# Designing a minibinder against a Cytophagia phosphohistidine phosphatase

The surface covered by the binder lay across neighbouring helices and loops of a phosphohistidine phosphatase from Cytophagia. It mixed aromatic and aliphatic side chains with charged ones, most of them acidic. The 81-residue minibinder laid its first helix along this surface, with further contacts from its N-terminal loop and second helix.

Target sequence: MMKKLLYLVRHGQAEDRAPMFRDFERELTSQGIMDSARMGKYLAQKSTQVDRMVTSSAARAYQTAKVMAEQLGYEQEAIVCVDKLYDGGPQAYLEAVNTTPENCSVLMLFGHNPDITYFGEYLTRSDVSSMEKGAVAIYEFEDLSWAEVSAKTARLLGYESPRQIRLS

Starting binder sequence: LTEGFSLEQRKAFWDMQYAFRLFEIAHRESGGGSAEARALLEERRQEVLAAIDRVRRRLPDNPEVQALAEEKLAFLREVRQ

In silico complex, binder last:
Amino acid sequence: MMKKLLYLVRHGQAEDRAPMFRDFERELTSQGIMDSARMGKYLAQKSTQVDRMVTSSAARAYQTAKVMAEQLGYEQEAIVCVDKLYDGGPQAYLEAVNTTPENCSVLMLFGHNPDITYFGEYLTRSDVSSMEKGAVAIYEFEDLSWAEVSAKTARLLGYESPRQIRLS
Amino acid sequence: LTEGFSLEQRKAFWDMQYAFRLFEIAHRESGGGSAEARALLEERRQEVLAAIDRVRRRLPDNPEVQALAEEKLAFLREVRQ
Repeated sequence: MMKKLLYLVRHGQAEDRAPMFRDFERELTSQGIMDSARMGKYLAQKSTQVDRMVTSSAARAYQTAKVMAEQLGYEQEAIVCVDKLYDGGPQAYLEAVNTTPENCSVLMLFGHNPDITYFGEYLTRSDVSSMEKGAVAIYEFEDLSWAEVSAKTARLLGYESPRQIRLS
Repeated sequence: LTEGFSLEQRKAFWDMQYAFRLFEIAHRESGGGSAEARALLEERRQEVLAAIDRVRRRLPDNPEVQALAEEKLAFLREVRQ
């Protein structure tokens, strides 16, 4: 019996576009950082161990990954940046999953709406609520290689958001 | 501003911006004066300094980036434990 976990993370709250920066360069706000740190700490308290972090190269997603890596004890220099997660559609998320090394059991992907939400719907073949900023959706695969991940191959284990954690 | 940066240059720049934002949060929250808050603030200060060093090595010839780095250094000098 082999189980694999996929964590889909939507980037935290980001600044509005400043005159000298493009959308790609929008950075996390202080609140976005604090929300992502709270989420990372929450997952660390549940003994989450992440084998591979892969993120959109956009500043806000990359910075979300750095915040969570610090809380989860993941080596920040090992974070993998993939440009296609910024604007390559849900297909880019599937490609990131399908190319994950088989010695990894826990993958965390950081990206953007709407594509990250659409990818979750693809994995479960169900309507899934739009992911909130900084939220994490957790998917489980049993007895599959990463290369075999496709439609309807995931079971949704949980969904956590900064708002829900603050209320608890 | 980061148009034309390599991946490593982008990471260095975003890491500097990120480290400084963490310092600002720690500074804002250090008003209570606890030893733990002061220790965190000093840790964040050192992270900003390290991030600036990397930016200066990876982007030595970009005047806008250097000006942003110098602004951060000036702010660090104004904020002393």

All structures and effects described here were predicted by modelling, and none was checked by experiment. Each variant was compared with the parent sequence, meaning the best design up to that point. Substitutions always refer to the binder.

## The middle of the first helix

The first variant, Leu22Phe, was predicted to bind much more weakly and was dropped. Leu22 had only grazed the target's Ile33 and Glu70. The phenylalanine settled against Ile33, but further back along the helix the binder's Trp14 left the target's Glu25 and Glu27 for Phe24 and Ala58. The bulkier ring may have shifted the way the whole helix sat.

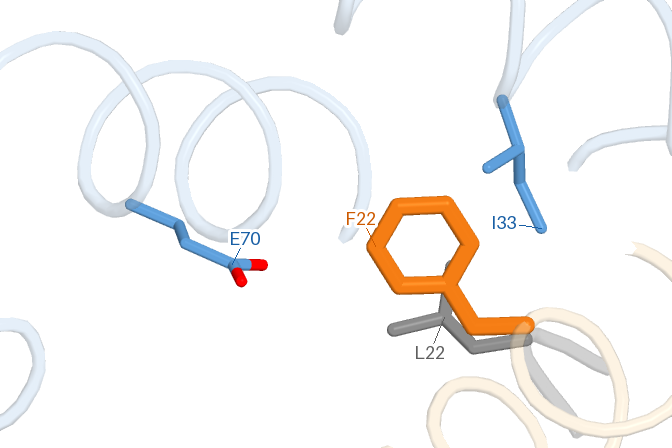
Leu22Phe near target Ile33 and Glu70, with the old side chain in gray, the new one in orange and target residues in blue. Each close-up shows one of several predicted models, with close polar atoms joined by dashes; the description keeps to bonds found in a majority of the models.

Asp15Glu together with Arg28Leu gave a large predicted loss, and neither was kept. Asp15 had made a hydrogen bond to the target's Tyr62 and a salt bridge to Lys66, while Arg28 had just brushed the target's Ser30. The variant could not be placed reliably on the target, leaving no new contacts to inspect.

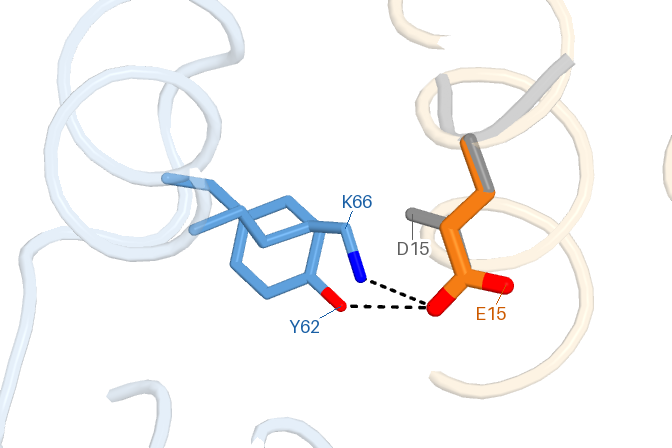
Asp15Glu, shown with target Tyr62 and Lys66.

With Asp15Glu alone, predicted affinity again fell sharply, so this substitution was enough to do the damage. Once more the binding position was uncertain, and the parent sequence stayed. Glutamate keeps the charge but adds a methylene group, which plausibly carried the carboxylate beyond the spot where it could meet both Tyr62 and Lys66 of the target.

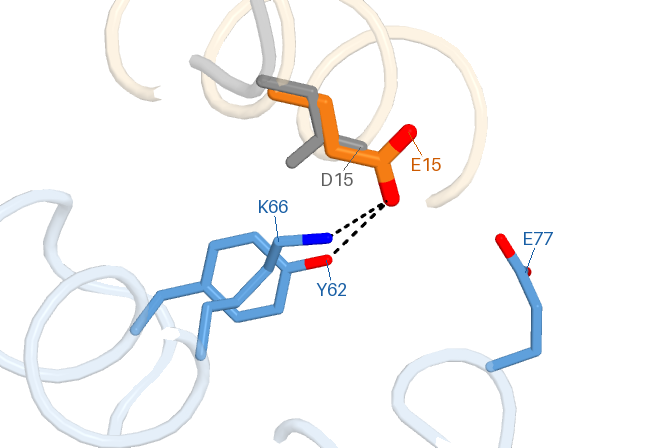
Asp15Glu, shown with target Tyr62, Lys66 and Glu77.

## The N-terminal loop and the second helix

Thr2His left predicted binding essentially unchanged and was not adopted. Thr2 had hydrogen-bonded to the target's Glu25 through backbone and side chain, whereas histidine simply leaned on it. The binder's Leu1 also lost the target's Phe21, and its Tyr18 lost Gln63. The loop's hydrogen bonds may have been worth little because water competes well at an exposed edge.

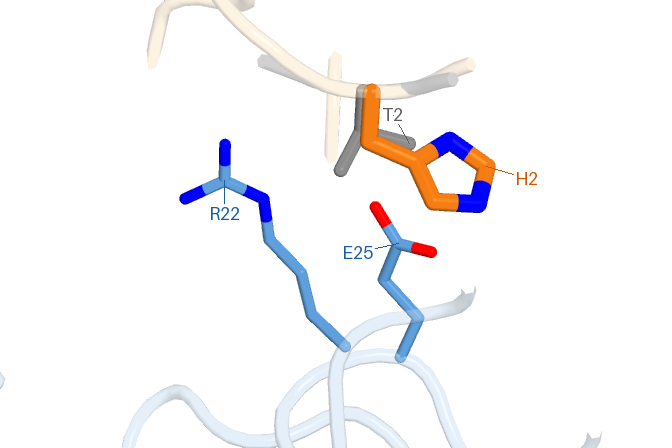
Thr2His beside target Arg22 and Glu25.

Arg44Ile, in the second helix, lowered predicted affinity greatly and was set aside. Arginine had reached across to form a salt bridge with the target's Glu70, but the short, uncharged isoleucine made no lasting contact. The target's Ile33 also exchanged the binder's Ile25 for Tyr18, suggesting that the salt bridge had helped to position the first helix.

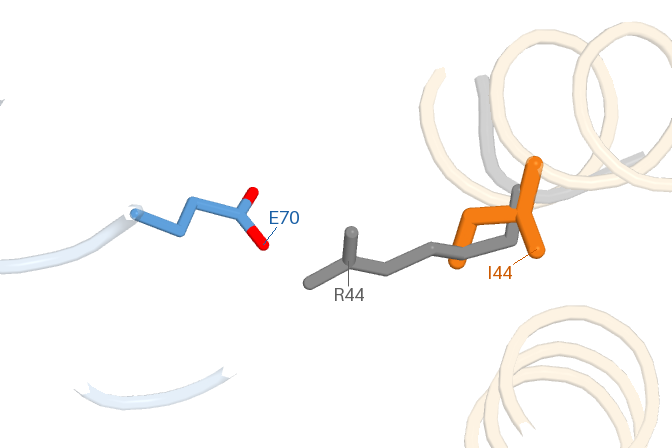
Arg44Ile opposite target Glu70.

## Along the first helix

For Ile25His, predicted binding was far weaker, and isoleucine was retained. Ile25 had rested against the target's Ser30 and Ile33; with histidine, no dependable complex emerged. A flat, polar ring was probably a poor replacement for a branched hydrocarbon on this partly hydrophobic patch.

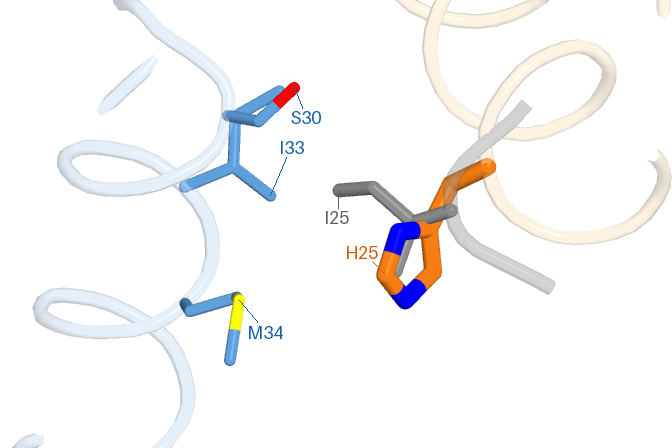
Ile25His with target Ser30, Ile33 and Met34.

Trp14Phe was predicted to bind more tightly and became the parent sequence. Tryptophan had touched the target's Glu25, Glu27, Ala59 and Tyr62. Phenylalanine gave up Glu27, kept the others and added Phe24. New contacts also appeared between binder Arg10 and target Phe24, binder Leu22 and target Ile33, and binder Glu64 and target Met20. The smaller, wholly nonpolar ring seemed to fit better among the target's aromatic residues, perhaps letting the binder settle closer.

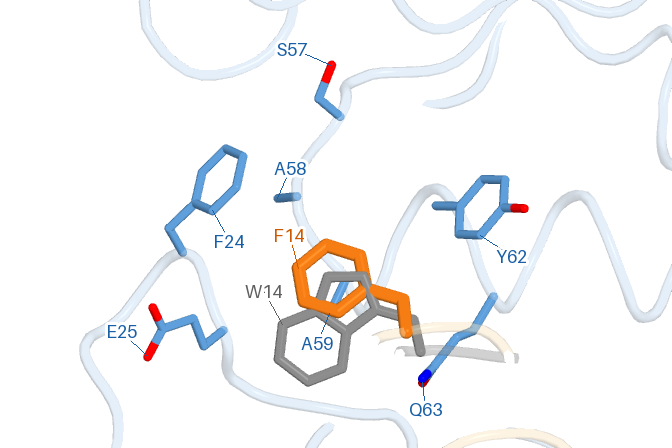
Trp14Phe among target Phe24, Glu25, Ser57, Ala58, Ala59, Tyr62 and Gln63.

Arg10Val combined with Ile25His brought a steep predicted loss and went no further. Arg10 had lain against the target's Phe24 and formed a salt bridge with Asp83, which valine could not supply, but the modelled complex was too uncertain to show what replaced these contacts. Since Ile25His had already been harmful in the earlier parent sequence, the cost of valine could not be separated out.

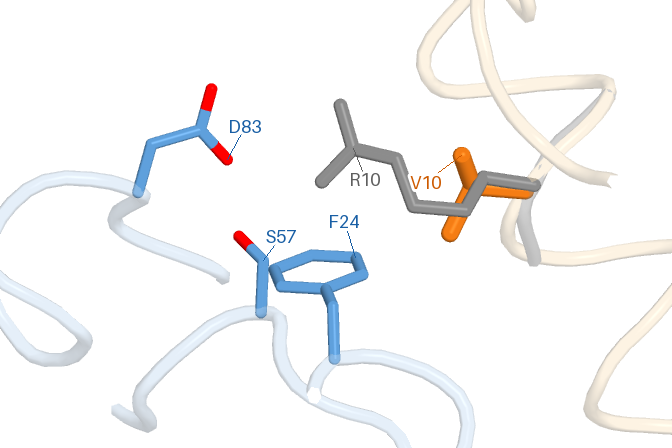
Arg10Val, with the variant laid onto the earlier design's pose, near target Phe24, Ser57 and Asp83.

The next variant carried Phe14Tyr and Asp53Glu; its predicted affinity was lower, and it was discarded. Tyrosine kept the target's Ala59 and Tyr62 but lost Phe24 and Glu25, and the binder's contacts with target Met20, Phe21 and Ile33 were reduced too. Position 53, in the second helix, had no consistent target contact with either side chain. The added hydroxyl was therefore the likelier cause, perhaps too long or too polar for the site, although it was not tested alone.

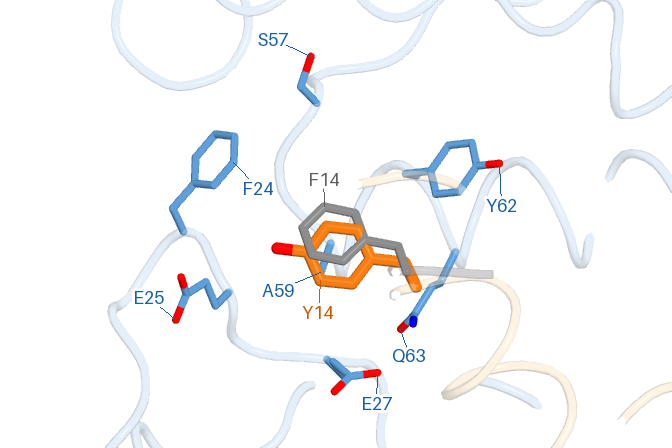
Phe14Tyr among target Phe24, Glu25, Glu27, Ser57, Ala59, Tyr62 and Gln63.

Arg10Leu, on its own, was predicted to bind far more weakly, so arginine stayed. No convincing arrangement of the two proteins was found. Leucine might have imitated the hydrocarbon stem that lay against the target's Phe24, but like valine it had no charge to offer Asp83. The position appeared to need both reach and a positive tip.

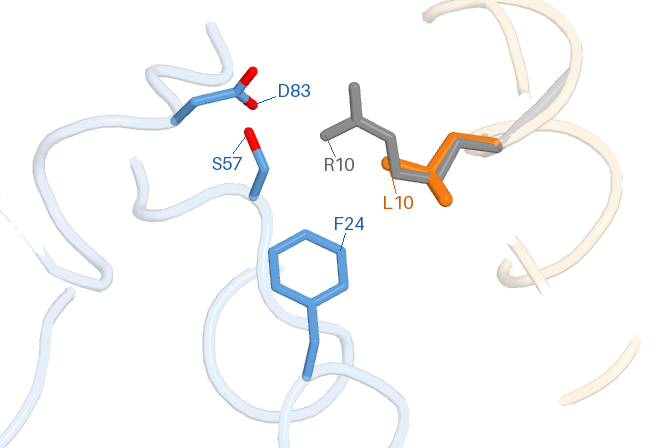
Arg10Leu, with the variant superimposed on the earlier design's pose, near target Phe24, Ser57 and Asp83.

With Leu7Gln and Arg21Lys, predicted affinity rose, and both entered the parent sequence. Leu7 had made only glancing contact with the target's Cys81, and glutamine similarly skimmed Cys81 and Asp83. Lys21 preserved arginine's salt bridge to the target's Glu15 and its contact with Ile33, but lacked the hydrogen bond to the backbone of Leu28. These contacts did not explain the gain, and neither substitution could be credited individually.

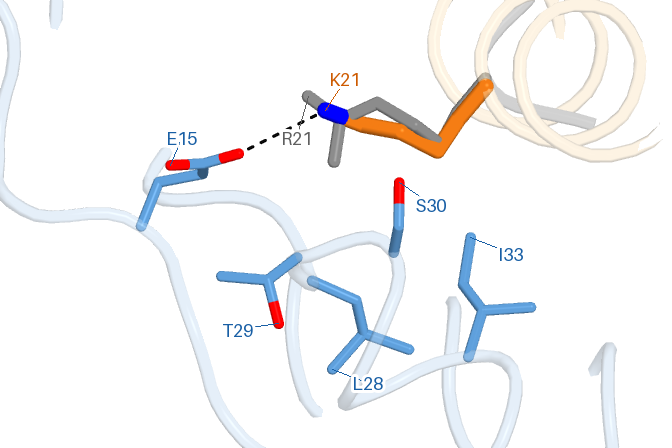
Arg21Lys with target Glu15, Leu28, Thr29, Ser30 and Ile33.

Tyr18Leu produced a predicted gain and was carried forward. Tyrosine had lain against the target's Gln63, Lys66 and Val67, and leucine kept these while adding Ile33. A compact, branched side chain probably suited the hydrophobic space between Ile33 and Val67 better than a long phenol. Elsewhere, the binder's Gln7 closed onto the target's Cys81, and Lys21 gained a hydrogen bond to the Leu28 backbone. The gain came even though binder Arg28 lost a hydrogen bond to target Ser30 and binder Glu47 approached the similarly charged target Glu70.

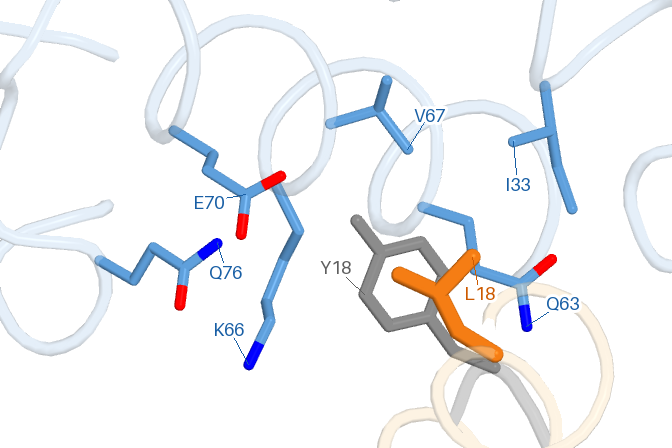
Tyr18Leu among target Ile33, Gln63, Lys66, Val67, Glu70 and Gln76.

## Flanking positions and the centre of the interface

Gln17Asn made no appreciable difference to predicted affinity, and glutamine remained. Both amides touched the target's Glu27 and hydrogen-bonded to it. Unlike position 15, this site tolerated a change in length, perhaps because the glutamate could adjust.

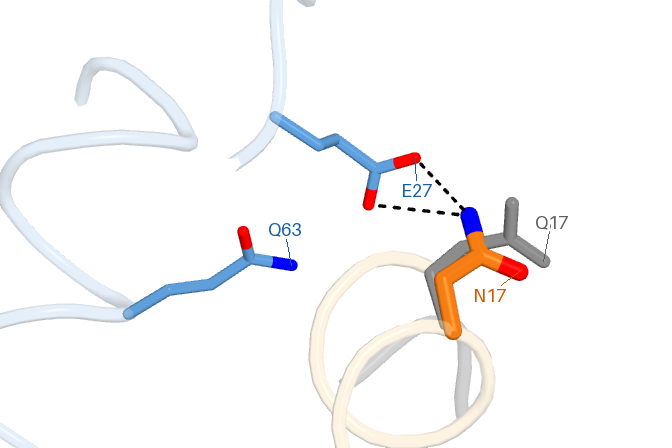
Gln17Asn beside target Glu27 and Gln63.

Predicted binding also held level with Lys11Met, which was not taken up. Methionine lay against the target's Tyr62 and Cys81 just as lysine had. This suggested that the long, flexible chain made the useful contact and that the charge mattered little.

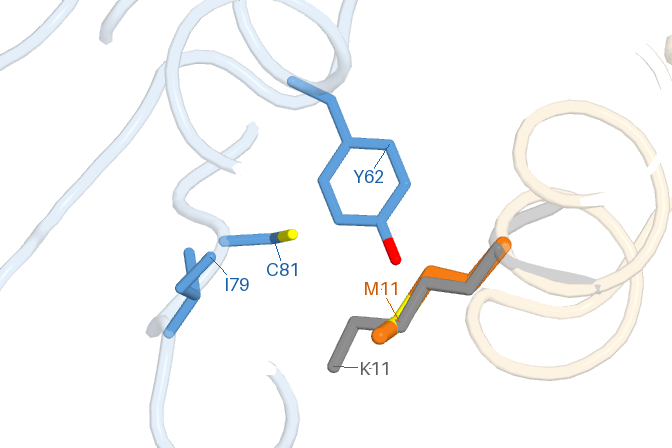
Lys11Met with target Tyr62, Ile79 and Cys81.

Leu1Met paired with Leu49Glu was predicted to bind about as well as the parent sequence, which was kept. Methionine reproduced leucine's contact with the target's Phe21 and its backbone hydrogen bond to Glu25, as might be expected from another medium-sized hydrophobic residue. Position 49, in the second helix, did not engage the target steadily before or after.

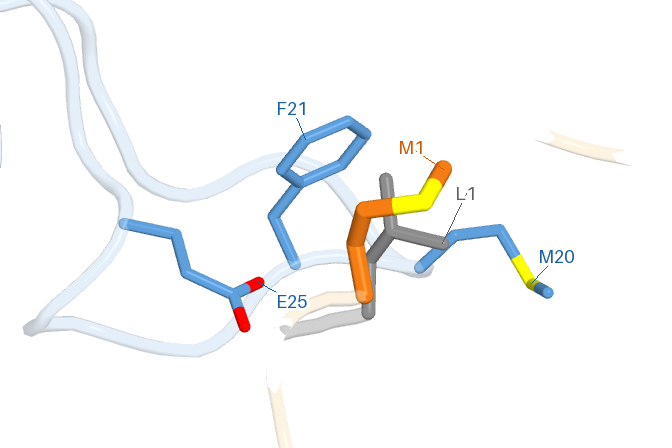
Leu1Met near target Met20, Phe21 and Glu25.

Leu18Met weakened predicted binding, and leucine was retained. Methionine still met the target's Gln63, Lys66 and Val67 but missed Ile33, as tyrosine had in its parent sequence. The salt bridge from binder Arg44 to target Glu70 also disappeared. Hydrophobicity alone thus seemed insufficient, and leucine's branched shape may have been what spanned the site.

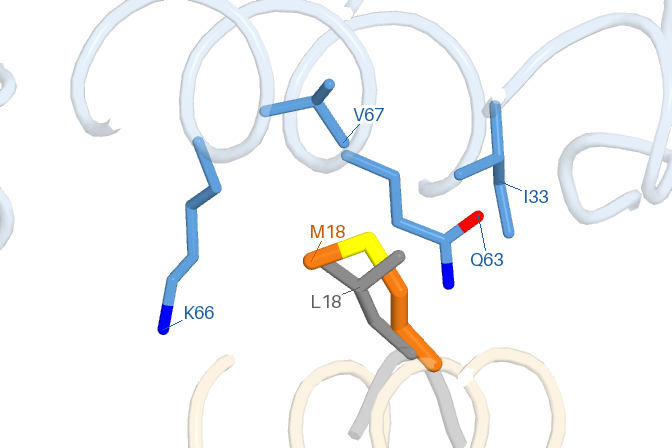
Leu18Met among target Ile33, Gln63, Lys66 and Val67.

## The resulting complex

The best design carried Leu7Gln, Trp14Phe, Tyr18Leu and Arg21Lys, all in the first helix. It had a confidently modelled interface and was predicted to bind much more tightly than the starting binder.

Final binder sequence: LTEGFSQEQRKAFFDMQLAFKLFEIAHRESGGGSAEARALLEERRQEVLAAIDRVRRRLPDNPEVQALAEEKLAFLREVRQ

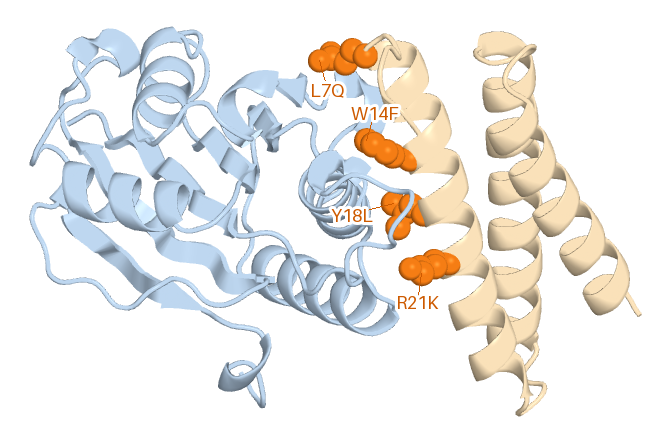
The whole final complex, with the target in pale blue, the binder in pale orange and side chains that differ from the start as orange spheres.

## What this target wants from a binder

The predictions favored closely fitting nonpolar side chains along the binder's first helix. These were phenylalanine at 14 against the target's Phe24, Ala59 and Tyr62, leucine at 18 between Ile33 and Val67, and isoleucine at 25 against Ser30, Ile33 and Met34.

Around them, the models favored complementary charges of the right length: binder Arg10 for target Asp83, Asp15 for Tyr62 and Lys66, and Arg44 for Glu70. Lysine at 21 paired with the target's Glu15, though its benefit was seen only alongside glutamine at 7. Binder positions 1, 2, 11 and 17 tolerated the alternatives tried.

The predictions argued against larger rings at 14, tyrosine or methionine at 18, phenylalanine at 22 and histidine at 25. They also disfavored lengthening Asp15 or trading Arg10 or Arg44 for a hydrophobic residue. On this surface, modelled affinity seemed to depend on shape and charge placement more than on side-chain bulk.